Mutations of a minibinder against a cystatin domain-containing protein

The starting design is a helical minibinder of 78 residues that rests its third and fourth helices, and the loop between them, against a cystatin domain-containing protein from Unidentata. All structures and outcomes are computed rather than measured, with each effect judged by comparing predicted interfaces.

Target sequence: MMAGGLSTPKPATPEVQAIAEQVKAQLEAKVNQSCPIYEAVSYCLQVVAGTNYFIKVHVGPGEKDFAHLRVFEALPVYGGQVELAGFQLGKTRDEPIAYF

Starting design: MSEAARLFVRKVEEAERALGRPLTLASFLRELARAGFSEQDIRYLRIFFENFEEGDPPGDQAEPPIRMLMDRLIRALQ

On binder helix 3, Tyr44 lies against target Val47, Gly50 and Leu75 and hydrogen-bonds to the backbone of target Val48. Binder Ile47 meets target Leu45, while binder Phe48, Pro58 and Gly59 gather around the target's strand residue Val47. Salt bridges join binder Arg43, Arg46 and Glu54 to target Glu73, Glu15 and Lys10, respectively. Helix 4 covers the target loops bearing Val48, Ala49, Leu75 and Val77.

Round 1. P58V, in the binder loop, is computed to be strongly unfavorable relative to the starting design. Pro58 contacts target Val47, but the valine variant cannot be placed reliably on the target. The loop may depend on proline's rigidity in this particular sequence, although there are no new contacts to test that idea.

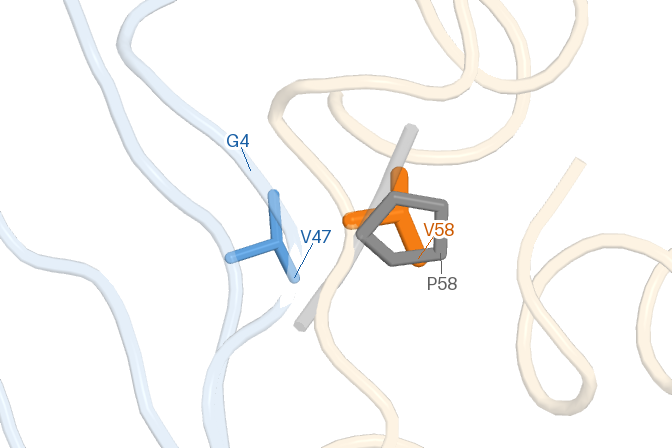
P58V beside target Gly4 and Val47, with the old side chain in gray, the new one in orange and target residues in blue. Only one of the repeated predictions is pictured each time, with dashes for its possible hydrogen bonds; only those that persist from model to model count as bonds in the text.

Round 2. F52V, in binder helix 3, gives a poorer predicted binder than the starting design. Neither the aromatic ring nor the smaller valine keeps a steady contact with the target. Elsewhere, binder Gln40 gains a hydrogen bond to target Glu73 and binder Arg43 a salt bridge to target Glu15, so the contacts do not explain the decline.

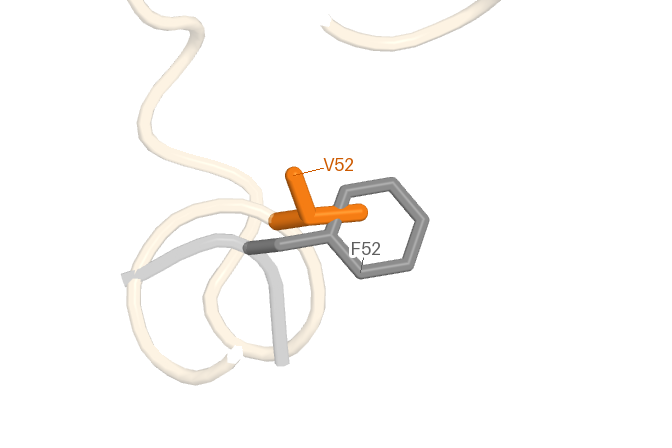
F52V, with no target residue near enough to be drawn.

Round 3. F48I, also in helix 3, is computed to be favorable, and this variant becomes the current lead. Isoleucine preserves the contact with target Val47, and its compact, branched shape may fit there better than a ring. Binder Arg43 gains a salt bridge to target Glu15, though that also occurs in the unfavorable round 2. Meanwhile, binder Gly59 loses its backbone hydrogen bond to target Val47, and binder Ala62 its contact with target Val48.

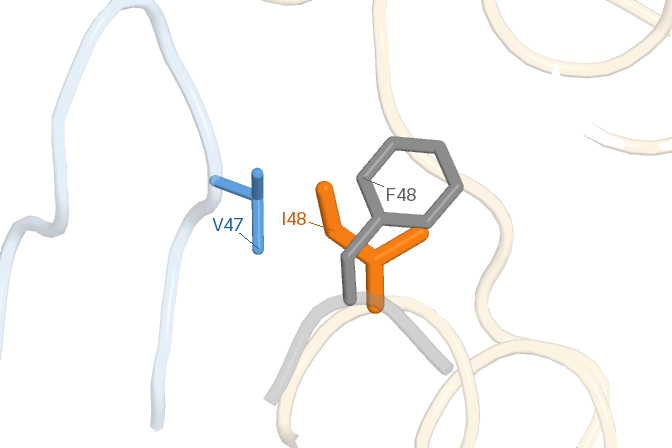
F48I next to target Val47.

Round 4. F52V, now made alongside Ile48, yields a better predicted binder and is carried forward. Position 52 still has no lasting contact with the target, but binder Gly59 and Ala62 recover the interactions lost in round 3. The contrast with round 2 suggests an indirect effect that depends on the side chain one helical turn away, at binder position 48.

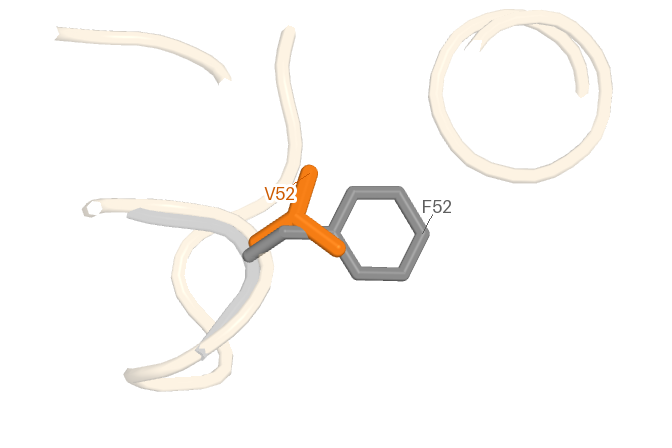
F52V on the binder, with no target residue within drawing range.

Round 5. The helix 3 pair D41L/Y44V is computed to be highly unfavorable. In the current lead, Asp41 touches target Pro76, while Tyr44 spans target Val47, Gly50 and Leu75 and bonds to the Val48 backbone. The variant has no dependable predicted binding mode. Valine lacks tyrosine's reach and hydroxyl group, which is a plausible cause, but the two mutations are not tested separately.

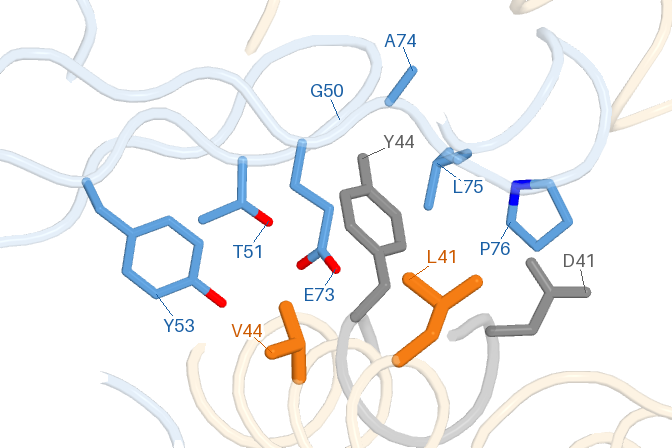
D41L/Y44V among target residues including Gly50, Tyr53, Leu75 and Pro76.

Round 6. P58V, this time added to F48I/F52V, produces a far better predicted binder and joins the current lead. Valine rests against target Val47 just as proline does, so the contacts alone do not account for the gain. Releasing proline's backbone constraint may let the loop settle more comfortably once binder positions 48 and 52 are smaller. Set beside round 1, this shows that a mutation's effect can reverse with the surrounding sequence.

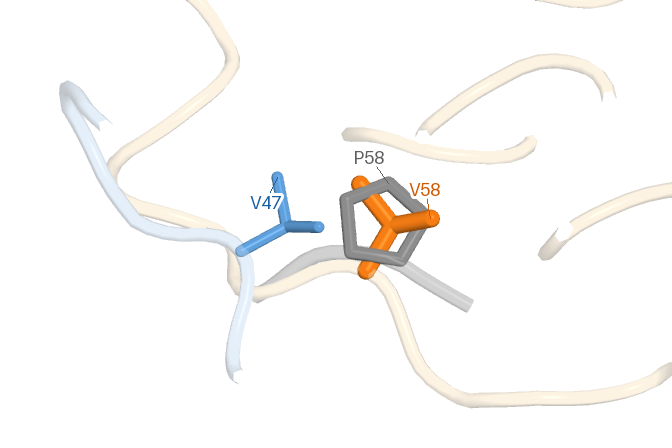
P58V next to target Val47.

Round 7. Q40I/Q61P is computed to be neutral and is not retained. In helix 3, Ile40 keeps glutamine's contact with target Pro76 and also reaches Glu73 and Leu75, but its side chain cannot form hydrogen bonds. In helix 4, Pro61 takes over glutamine's contact with target Val48. The wider packing brings no net benefit, although opposing effects of the two mutations could be cancelling.

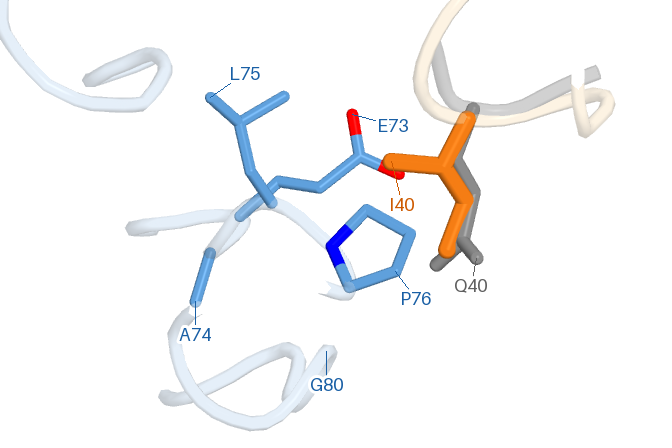
Q40I with target Glu73, Ala74, Leu75, Pro76 and Gly80.

Round 8. M68L, in helix 4, leaves predicted binding essentially unchanged, and Met68 stays. Both side chains lie against target Val77, which suggests that either hydrophobic residue can cover this part of the loop.

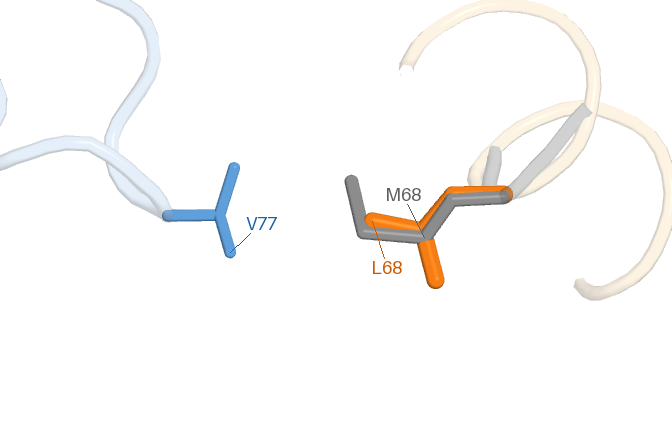
M68L beside target Val77.

Round 9. With R46K in helix 3, the design is a poorer predicted binder. Arg46 forms a salt bridge with Glu15 on the target's helix, whereas lysine only grazes that residue. Because the charge is conserved, arginine's longer reach and broad guanidinium group probably make the difference.

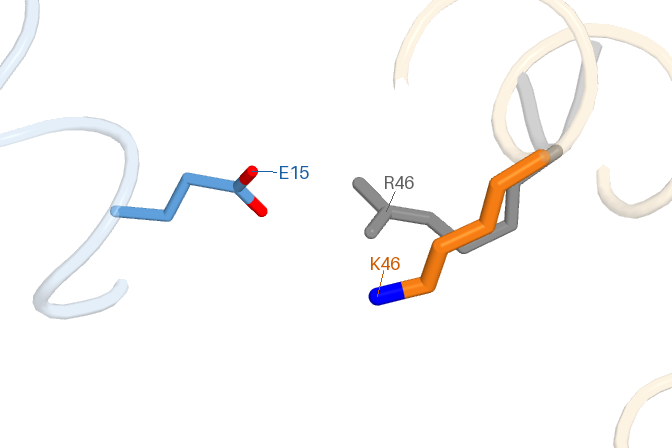
R46K near target Glu15.

Round 10. R43M/D56G is computed to be strongly unfavorable. In the current lead, Arg43 of helix 3 bridges target Glu15 and Glu73, while the loop residue Asp56 contacts target Ser7, hydrogen-bonds to Thr8 and pairs with Lys10. Methionine merely brushes Glu15, and glycine holds no steady contact. The links from binder Arg46 to target Glu15 and from binder Val58 to target Val47 also disappear. Removing two polar anchors likely explains the drop, but their shares cannot be separated.

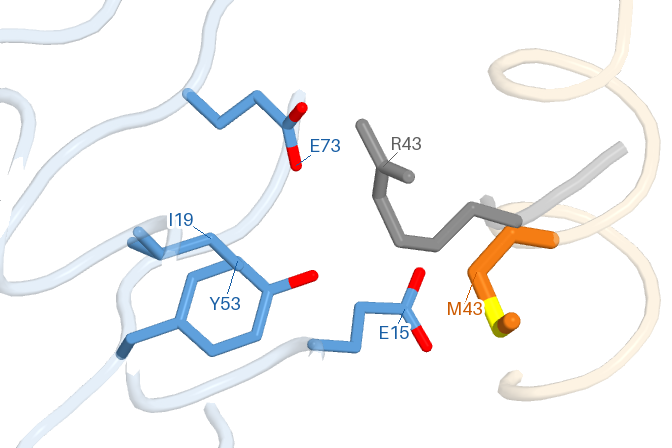
R43M with target Glu15, Ile19, Tyr53 and Glu73.

Round 11. A far poorer predicted binder results from R43V/V58L. Short, uncharged Val43 gives up arginine's salt bridges and scarcely reaches target Glu15 and Tyr53, while Leu58 maintains the contact with target Val47. The lost charge pairing seems the likelier cause, though a cost from the bulkier leucine cannot be excluded.

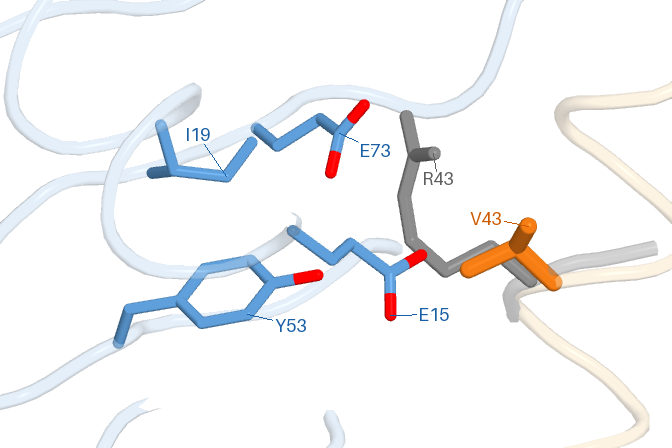
R43V near target Glu15, Ile19, Tyr53 and Glu73.

Round 12. The loop mutations D56L/V58I are together computed to be unfavorable. Leucine cannot reproduce aspartate's hydrogen bonds to target Thr8 or its salt bridge to Lys10, and makes only marginal contact with Ser7. Ile58 still meets target Val47. This points to a preference for a polar group at binder position 56, without isolating it.

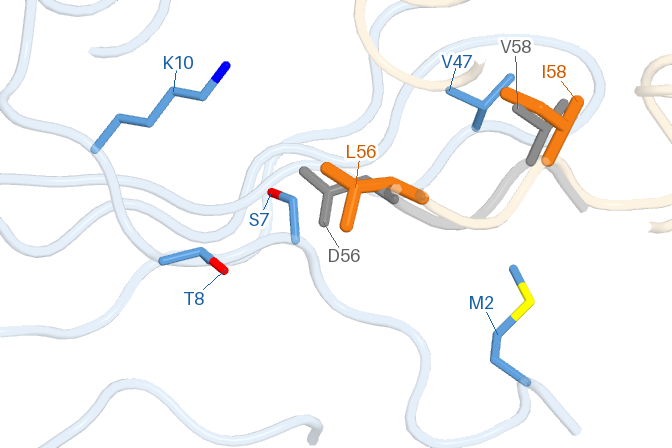
D56L/V58I with target Met2, Ser7, Thr8, Lys10 and Val47.

Round 13. E54W, in helix 3, makes no appreciable difference to predicted binding and is not kept. Glutamate's salt bridge with target Lys10 is lost, and tryptophan finds no stable partner. The bridge therefore appears dispensable here, perhaps because binder Asp56 also pairs with that lysine.

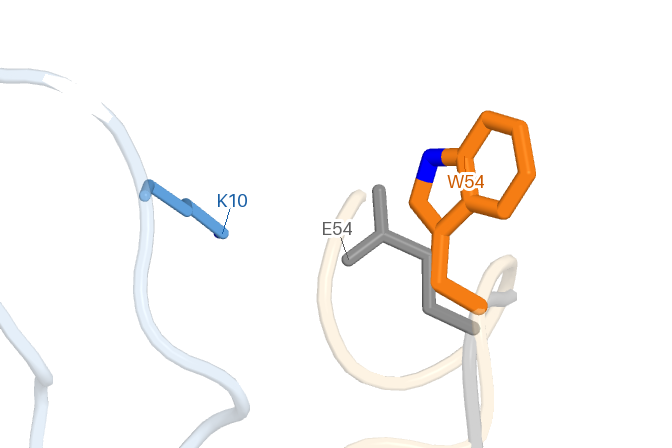
E54W beside target Lys10.

Round 14. A33S/D56E is computed to be favorable, and both mutations enter the current lead. Position 33, in binder helix 2, has no steady target contact before or after. Glu56 retains the contact with target Ser7 and the hydrogen bonds to the backbone and side chain of Thr8. It now also packs against Thr8, but gives up the salt bridge to Lys10. The longer acid may fit this target loop better, although an indirect contribution from Ser33 remains possible.

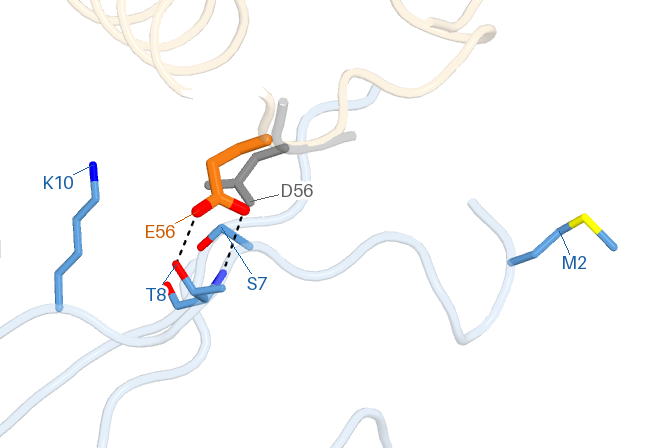
D56E with target Met2, Ser7, Thr8 and Lys10.

Round 15. R43P makes the design a much poorer predicted binder. Arginine's salt bridges to target Glu15 and Glu73 can no longer form, and no reliable arrangement of the complex emerges. Besides removing the charge, proline may distort helix 3, which carries much of the interface.

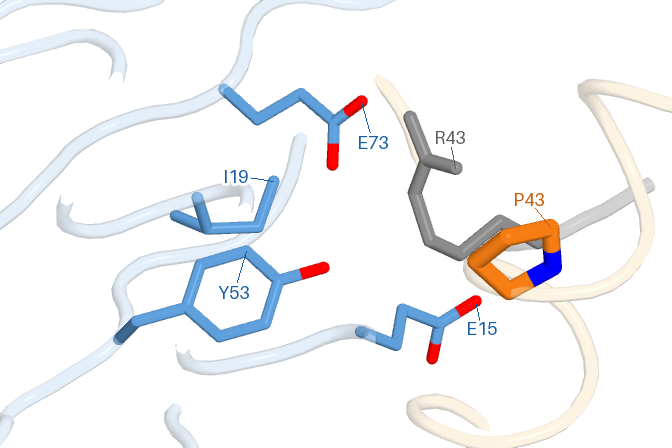
R43P laid onto the earlier design's pose, with target Glu15, Ile19, Tyr53 and Glu73.

Round 16. I48S, in helix 3, is computed to be highly unfavorable. Where isoleucine sits against target Val47, serine makes only glancing contact, and binder Pro57 also loses touch with target Leu6. A small polar side chain probably leaves the hydrophobic cluster underfilled and the neighboring binder loop less well supported.

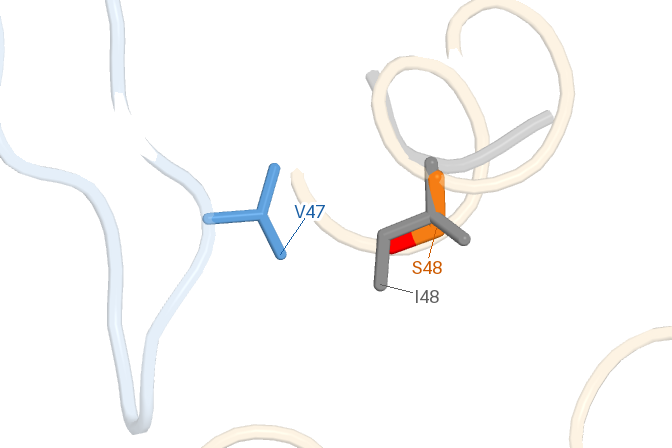
I48S next to target Val47.

The best design overall is the lead from round 14, A33S/F48I/F52V/D56E/P58V. It is a far better predicted binder than the starting design, and its interface is modelled with confidence.

Final design: MSEAARLFVRKVEEAERALGRPLTLASFLRELSRAGFSEQDIRYLRIIFENVEEGEPVGDQAEPPIRMLMDRLIRALQ

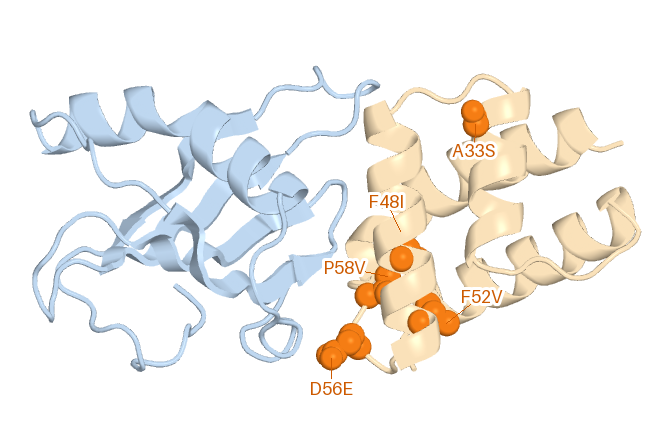
The whole final complex, with the target in pale blue, the binder in pale orange and side chains that differ from the start as orange spheres.

For this target, the predictions favor a hydrophobic center around its Val47. Binder Ile48 and Val58 supply branched aliphatic side chains there, alongside the ring and hydroxyl of Tyr44 and the backbone hydrogen bond of Gly59. These choices are coupled: Val52 helps once Ile48 is present, and Val58 helps once both are, yet each is unfavorable alone in the starting design.

Around that center, the predictions favor arginines at binder positions 43 and 46 facing target Glu15, with Arg43 also reaching target Glu73. They also favor an acid at binder position 56 that hydrogen-bonds to target Thr8. There is more latitude at binder positions 54 and 68, and at 40 and 61 when changed together. The changes to avoid are serine at binder position 48, lysine at 46 and proline at 43. On the evidence of paired mutations, the same goes for shrinking Tyr44 or removing the charge at binder positions 43 and 56.